The target was a haloacid dehalogenase from Pseudomonas.

Target sequence: MSYFDEFLIDTLQKKGIGFLQLSKTEEAKLINEIQKKFTFVGSKIDWSTVKNSVNLNTLDRLEALAQISEALSHLTVKNVCFLGDSAIDHAYIVQIDDIKEAIDIFSEIPQHTYVFPENLCWIACITFEGDFDYVDLRPTDCSPPPTSQ

Starting binder: NNSDYLVVKINGKIYRLRIKNGKLSEEDRIELAQALLVHLAEKYLEEGDYDKFRKAHPKIVKGLRKGSKEEAEKLVEAVKEESPEAVEIIRQ

Computed backbone of the complex, before any changes:
Amino acid sequence: MSYFDEFLIDTLQKKGIGFLQLSKTEEAKLINEIQKKFTFVGSKIDWSTVKNSVNLNTLDRLEALAQISEALSHLTVKNVCFLGDSAIDHAYIVQIDDIKEAIDIFSEIPQHTYVFPENLCWIACITFEGDFDYVDLRPTDCSPPPTSQ
Amino acid sequence: NNSDYLVVKINGKIYRLRIKNGKLSEEDRIELAQALLVHLAEKYLEEGDYDKFRKAHPKIVKGLRKGSKEEAEKLVEAVKEESPEAVEIIRQ
């Protein structure tokens, strides 16, 4: 477990934010789902190929993070995944009620952080260098598995 | 251009960080931030000084987001003052 994972866990615990650390196998599954949906340039989604994506680079960093948090808060989801491209070794799940504070904490890690609900109906990338993009994939990509009924 | 580099040594590893228009590239900022934070974690966790470590983390992240050569040099110098054997600015 990397230094950045240890720092993240310590910070989340001290702020009283509940989280689930995913295994490397579980993280690999999330990466595969994202890679099926998007074209990448290096470790970043090529947002120029993503229909209806929103770019927030003209906003101040705090305003961009606030907009991402607000957009997530309006989704009817319980849990949000955080996945880093380099600094952290694990993906994490945090409850939606803690999303604003969790986004602030993850944004301090020097990496590209992907933020998305478990059903991948929405995804953002928050970068250390100050690039902020997201896309709402509803209803084309957020359909739940068919019920057995 | 030879004058367009910031060259630093952190824990025996040499980093050549390209400067363009007075700024580090986004990749080099990320790499420098990671290297400085890992160094401080190893130092302060070994010394048992978690408070000093936690206080250093946001300073490194914030200082390197601007991307300027001057900010990067100031941060490396600040870390060097605490770790003169392990952190050094090497100029070309």
């Amino acid at each position: 477990m990397s230094y950045f994972d240890e720092f993240l866990i310590d910070t989340l615990q001290k702020k009283g934010i509940g989280f689930l650390q995913l295994s490397k196998t579980e993280e690999a599954k999330l990466i595969n789902e994202i890679q099926k949906k998007f074209t990448f340039v290096g470790s970043k989604i090529d947002w120029s190929t993503v229909k209806n994506s929103v770019n927030l680079n003209t906003l101040d960093r705090l305003e961009a993070l606030a907009q991402i948090s607000e957009a997530l808060s309006h989704l009817t989801v319980k849990n949000v995944c955080f996945l880093g491209d380099s600094a952290i070794d694990h993906a994490y799940i945090v409850q939606i009620d803690d999303i604003k504070e969790a986004i602030d904490i993850f944004s301090e890690i020097p990496q590209h952080t992907y933020v998305f609900p478990e059903n991948l109906c929405w995804i953002a990338c928050i970068t250390f260098e100050g690039d902020f993009d997201y896309v709402d994939l509803r209803p084309t990509d957020c359909s739940p598995p068919p019920t057995s009924q | 251009n030879n004058s367009d580099y910031l060259v630093v040594k952190i824990n025996g590893k040499i980093y050549r960080l390209r400067i363009k228009n007075g700024k580090l590239s986004e990749e080099d900022r990320i790499e420098l931030a990671q290297a400085l934070l890992v160094h401080l974690a190893e130092k302060y966790l070994e010394e048992g000084d978690y408070d000093k470590f936690r206080k250093a983390h946001p300073k490194i992240v914030k200082g390197l987001r601007k991307g300027s050569k001057e900010e990067a040099e100031k941060l490396v110098e600040a870390v060097k003052e605490e770790s003169p054997e392990a952190v050094e600015i090497i100029r070309q």

Every structure and every effect on binding came from a model's prediction, and none was measured.

The predicted binding call for R29V/L64I/R65A was a large loss. On the binder's second helix, L64 and R65 had rested against target F128, and R65 had also formed a salt bridge with target E108 and a hydrogen bond to the target's S107 backbone. Binder R29 had only grazed the surface. Alanine cannot replace those polar links, but the mutant could not be placed reliably, and no single substitution could be blamed.

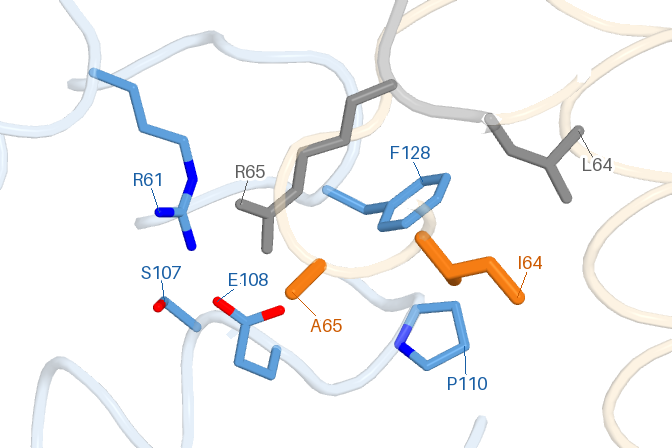
R65A and L64I laid onto the earlier pose, with old side chains gray, new ones orange, and target R61, S107, E108, P110 and F128 blue. Only one of the repeated predictions is pictured each time, with dashes for its possible hydrogen bonds; only those that persist from model to model count as bonds in the text.

With I30L/A41D/R65M, the modelled complex seemed far more loosely bound. On the binder's first helix, I30 had touched target H112 and F128, and A41 target Y3. No convincing pose emerged. A carboxylate beside that tyrosine, a reshaped residue 30 or the missing charge at 65 could each have contributed.

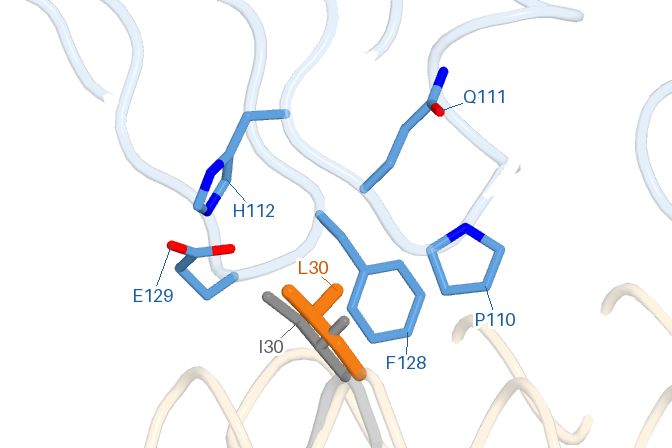
I30L near target P110, H112 and F128.

The single substitution Y50M brought a steep decline in predicted binding. Binder Y50, on the second helix, had made no consistent contact with the target, and the mutant's placement was uncertain, so the contacts offered no explanation.

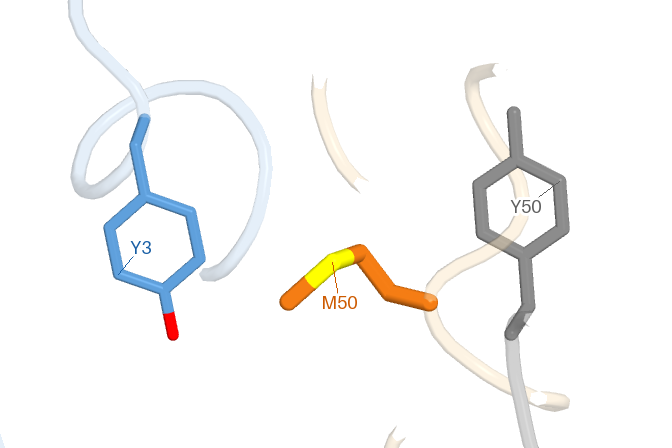
Y50M laid onto the earlier pose, with target Y3.

For E26Y/I30Y/R65H, the computed call was a large loss. Binder E26 had paired with target K44, despite lying near the target's acidic E129 and D131. The mutant gave up the salt-bridging side chains at 26 and 65 and put a bulky ring where I30 had met target F128. Without a dependable pose, these remained only possible causes.

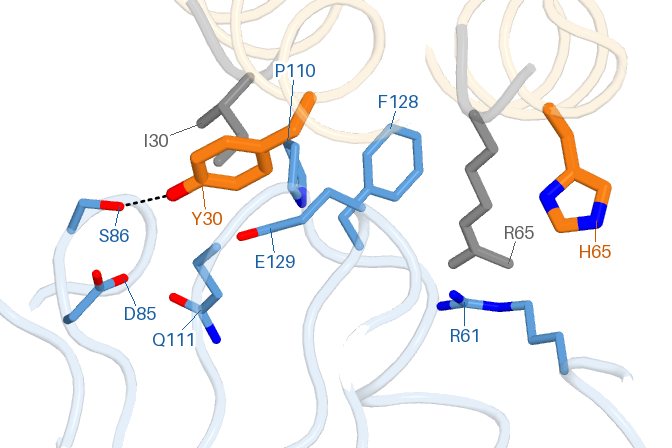
I30Y and R65H with target R61, P110, F128 and E129.

With Q34Y, the complex was predicted to be much looser. Binder Q34, on the first helix, had lain against target F4 and P110 while hydrogen bonding to target S86 and the P110 backbone. The mutant found no clear binding position, perhaps because a rigid phenol could not reproduce the amide's geometry.

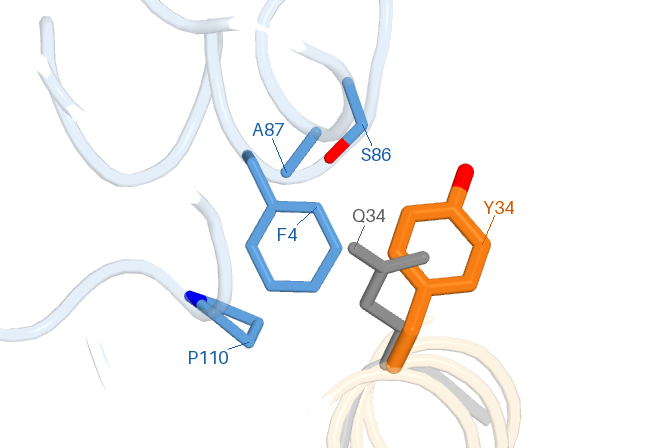
Q34Y among target F4, S86, A87 and P110.

The binder next took H57R, and expected binding declined. On the second helix, H57 had hydrogen bonded to target Y3 and leaned on target F7. Arginine kept only the F7 contact, while binder L37 lost target Y3 and binder V61 lost target E108. A long, charged side chain probably suited this aromatic patch less well than a ring.

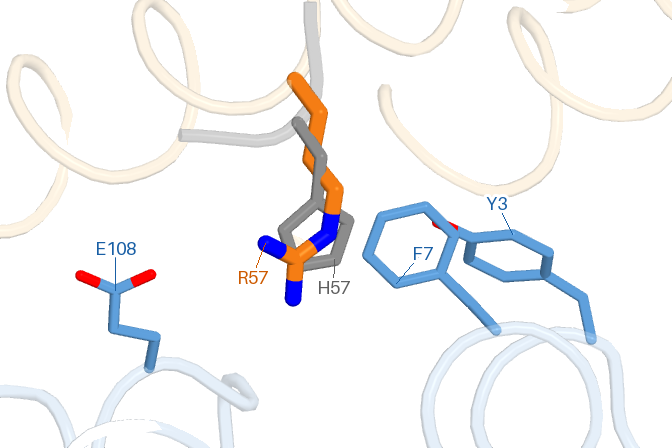
H57R beside target Y3, F7 and E108.

The predicted call for Q34V was a large loss. Valine still met target F4 and P110 but could not make glutamine's hydrogen bonds. Elsewhere, binder L37 left target Y3 and binder R54 came against target K14. Together with Q34Y, this suggested that the site needed a well-placed polar group as well as packing.

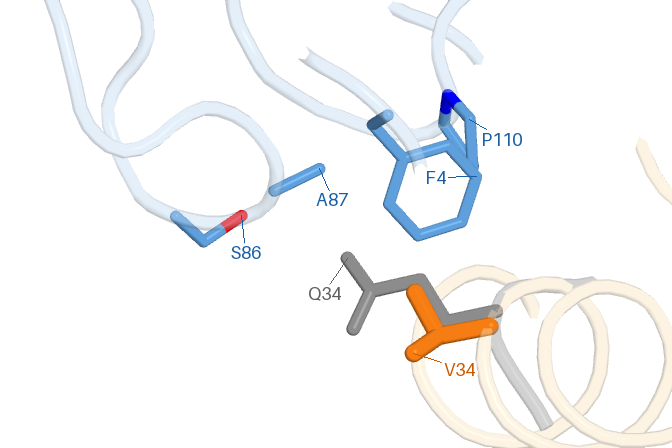
Q34V with target F4, S86, A87 and P110.

With V61K, the modelled complex seemed much more weakly held. Binder V61, on the second helix, had sat against target E108 and F128. Lysine might in principle have paired with the glutamate, but no trustworthy pose appeared. A compact, nonpolar side chain beside F128 may have mattered more.

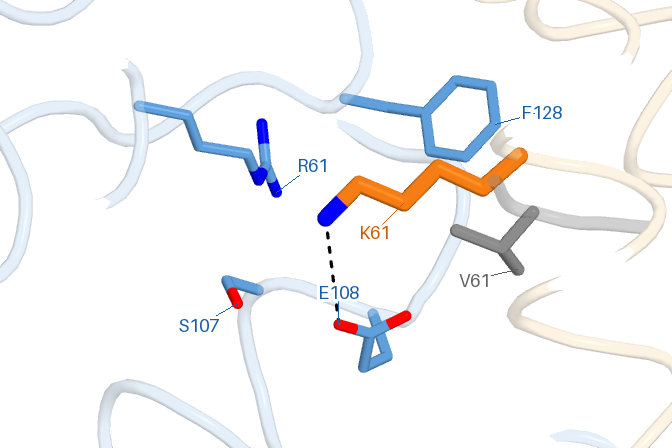
V61K near target R61, S107, E108 and F128.

K23R/Y50M/H57F was introduced into the starting binder, and predicted binding improved greatly. Binder F57 gave up the hydrogen bond to target Y3 but nestled against target F4, F7 and E108. Target Y3 gained binder E42 as a neighbour and lost binder L37 and F53. Neither loop residue 23 nor residue 50 held a lasting contact, before or after. Since Y50M alone had fared badly, the phenyl ring's fit among the aromatics was a plausible cause, though it was not isolated. All three substitutions were carried forward in the running best.

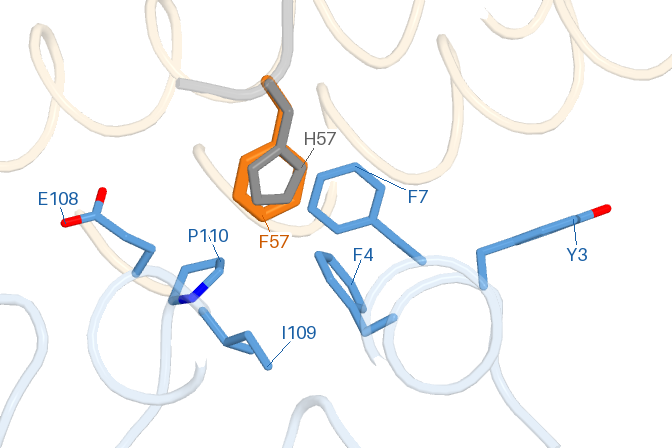
H57F among target Y3, F4, F7 and E108.

The computed call for E42W/F57I/R65L against that running best was a large loss. The mutant replaced the binder's ring against target F4 and F7, enlarged a residue touching target Y3, and removed the arginine that bonded to target E108 and, by now, the target's F128 backbone. Its pose was too uncertain to separate these effects.

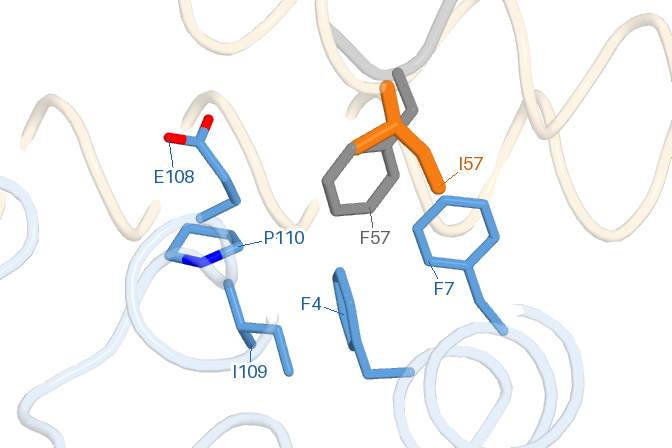
F57I laid onto the earlier pose, with target F4, F7 and E108.

With V38K/A41R/E42N, the predicted complex seemed far looser. All three first-helix positions still touched target Y3, binder N42 hydrogen bonded to it, and binder R41 formed a salt bridge with target E6. However, binder K38 lost the contact valine had made with target F4. The new polar links apparently did not compensate for disturbing a hydrophobic face.

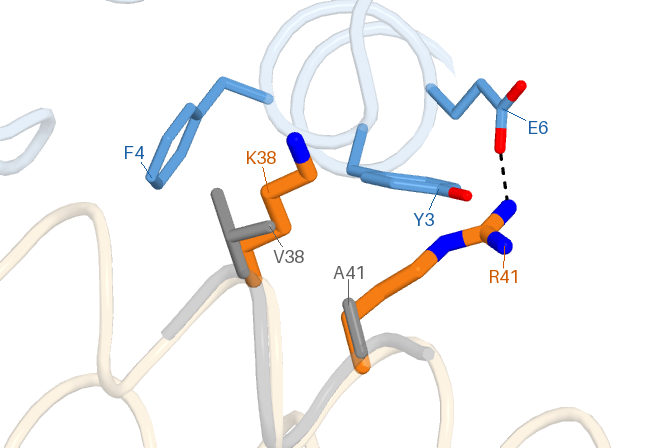
V38K and A41R beside target Y3, F4 and E6.

D4E was made in a binder loop, and expected binding was essentially unchanged. Neither acid engaged the target consistently, although binder I30 slipped away from target H112. The substitution was not kept.

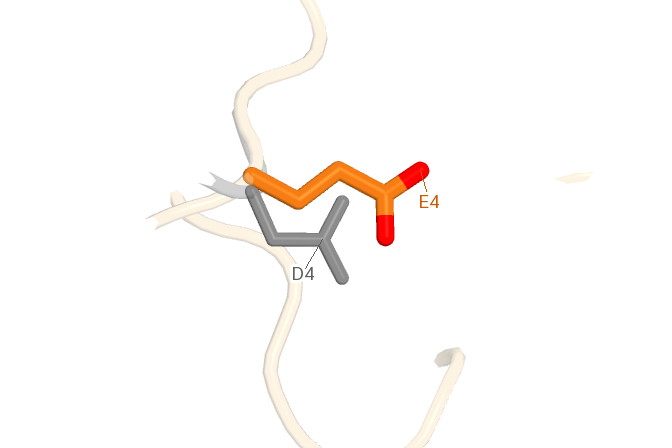
D4E, with no target residue close enough to draw.

For E42L/R54I/V61I, the predicted call was a large loss. Binder R54, on the second helix, had formed a salt bridge with target D10, whereas isoleucine merely brushed target F7 and K14. Binder I61 kept target F128 but exchanged target E108 for P110, which binder L37 no longer reached. Binder L42 stayed on target Y3. The broken ion pair and crowding near P110 were both reasonable suspects.

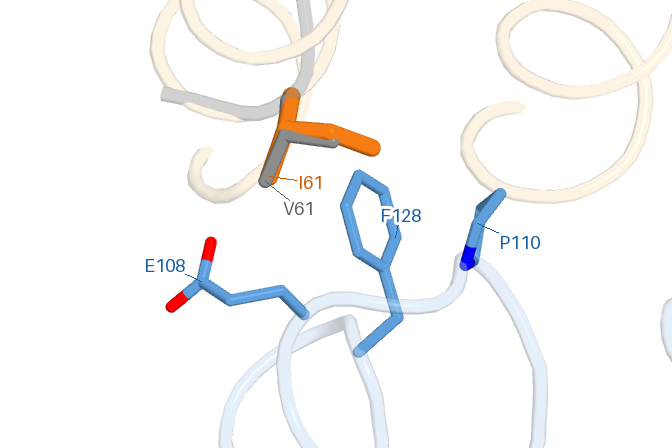
V61I with target E108, P110 and F128.

With F53H/F57L/R65M, the modelled complex seemed much less tightly bound. Binder residue 53 moved from target F7 to a hydrogen bond with target Y3, and binder L57 lost target F4. Binder M65 still touched target R61 but lacked arginine's bonds to target E108 and F128. The first helix also shed contacts with target Y3 and A87, so the damage may have been widely shared.

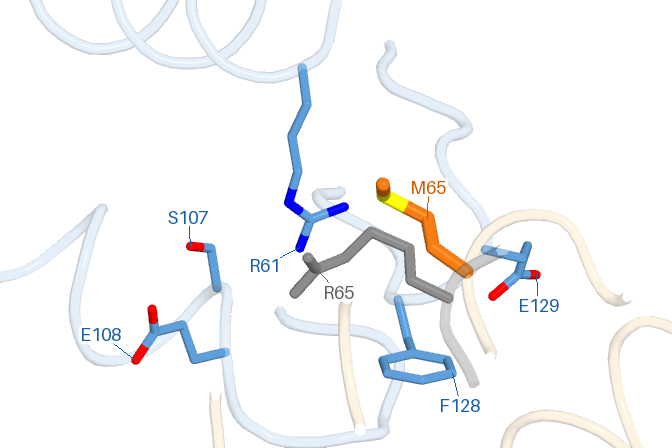
R65M near target R61, E108 and F128.

F57L was then made alone, and predicted binding declined. Leucine retained target F7 and E108 but no longer reached target F4. Hydrophobicity alone thus appeared insufficient, and the broader phenyl ring probably helped by spanning both target aromatics.

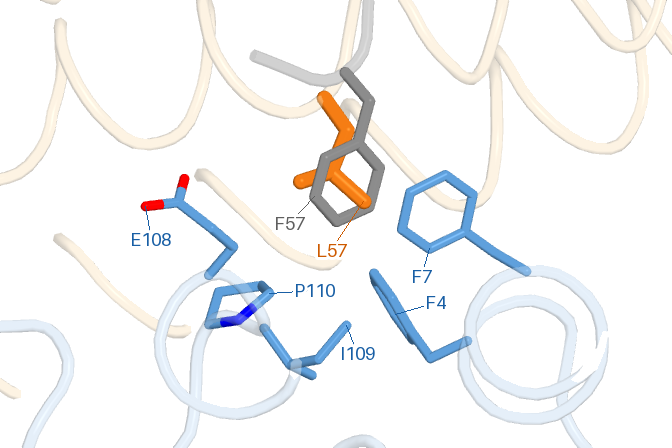
F57L beside target F4, F7 and E108.

The computed call for A33L was a large loss. Like alanine, leucine at this first-helix position contacted target P110 and F128, but binder I30 lost target H112 and binder L64 lost target F128. The extra bulk probably wedged apart surfaces that a methyl group had let sit close.

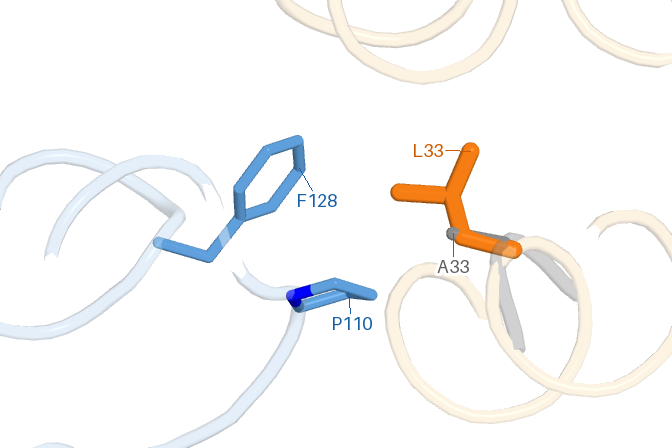
A33L against target P110 and F128.

With H39V, the predicted complex seemed more tightly bound, and the mutant became the running best. Neither side chain at this first-helix position made a persistent target contact. Binder M50 now reached target F7 and D10, while binder I30 lost target H112 and binder F57 lost target E108. The benefit was presumably indirect, perhaps a shift in how the helices sat, but the contacts did not settle it.

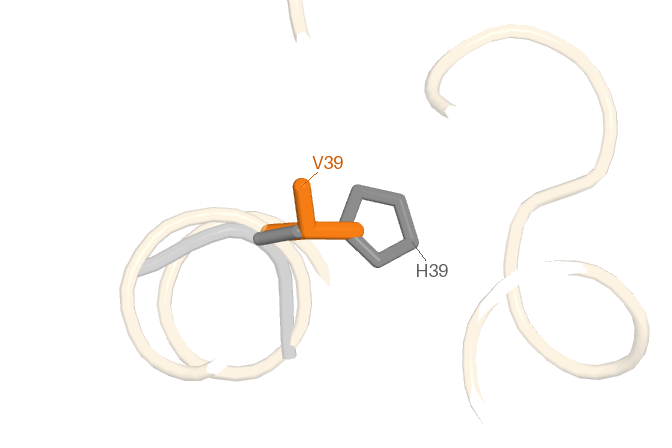
H39V, with no target residue near enough to show.

The best design overall carried K23R/H39V/Y50M/H57F, had a confidently modelled interface, and was predicted to bind far better than the start.

Final binder: NNSDYLVVKINGKIYRLRIKNGRLSEEDRIELAQALLVVLAEKYLEEGDMDKFRKAFPKIVKGLRKGSKEEAEKLVEAVKEESPEAVEIIRQ

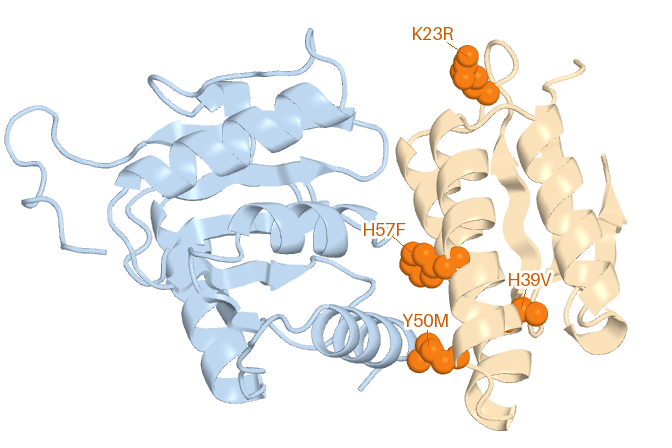
The whole final complex, with the target pale blue, the binder pale orange, and side chains that differ from the start as orange spheres.

The predictions favoured a binder whose two helices covered target Y3, F4, F7, P110 and F128 with closely fitted, mostly nonpolar side chains. On the binder's first helix, that meant a small alanine at 33 and a hydrogen-bonding glutamine at 34. Around them, I30, L37, V38 and A41 supplied packing, and E42, L45 and E46 met target Y3. On the second helix, the preference was for phenylalanine at 57, bridging target F4 and F7, and a compact valine at 61, which joined binder L64 on target F128. Valine was also preferred to histidine at binder position 39, off the contact surface.

The favoured design held salt bridges from binder E26, R54 and R65 to target K44, D10 and E108, respectively, although none was tested alone. The predictions argued against bulk at binder position 33, loss of the amide at 34, positive charge at 57 or 61, and an aliphatic replacement for the ring at 57. More tentatively, they also argued against charging positions 38 and 41 or giving up those salt bridges.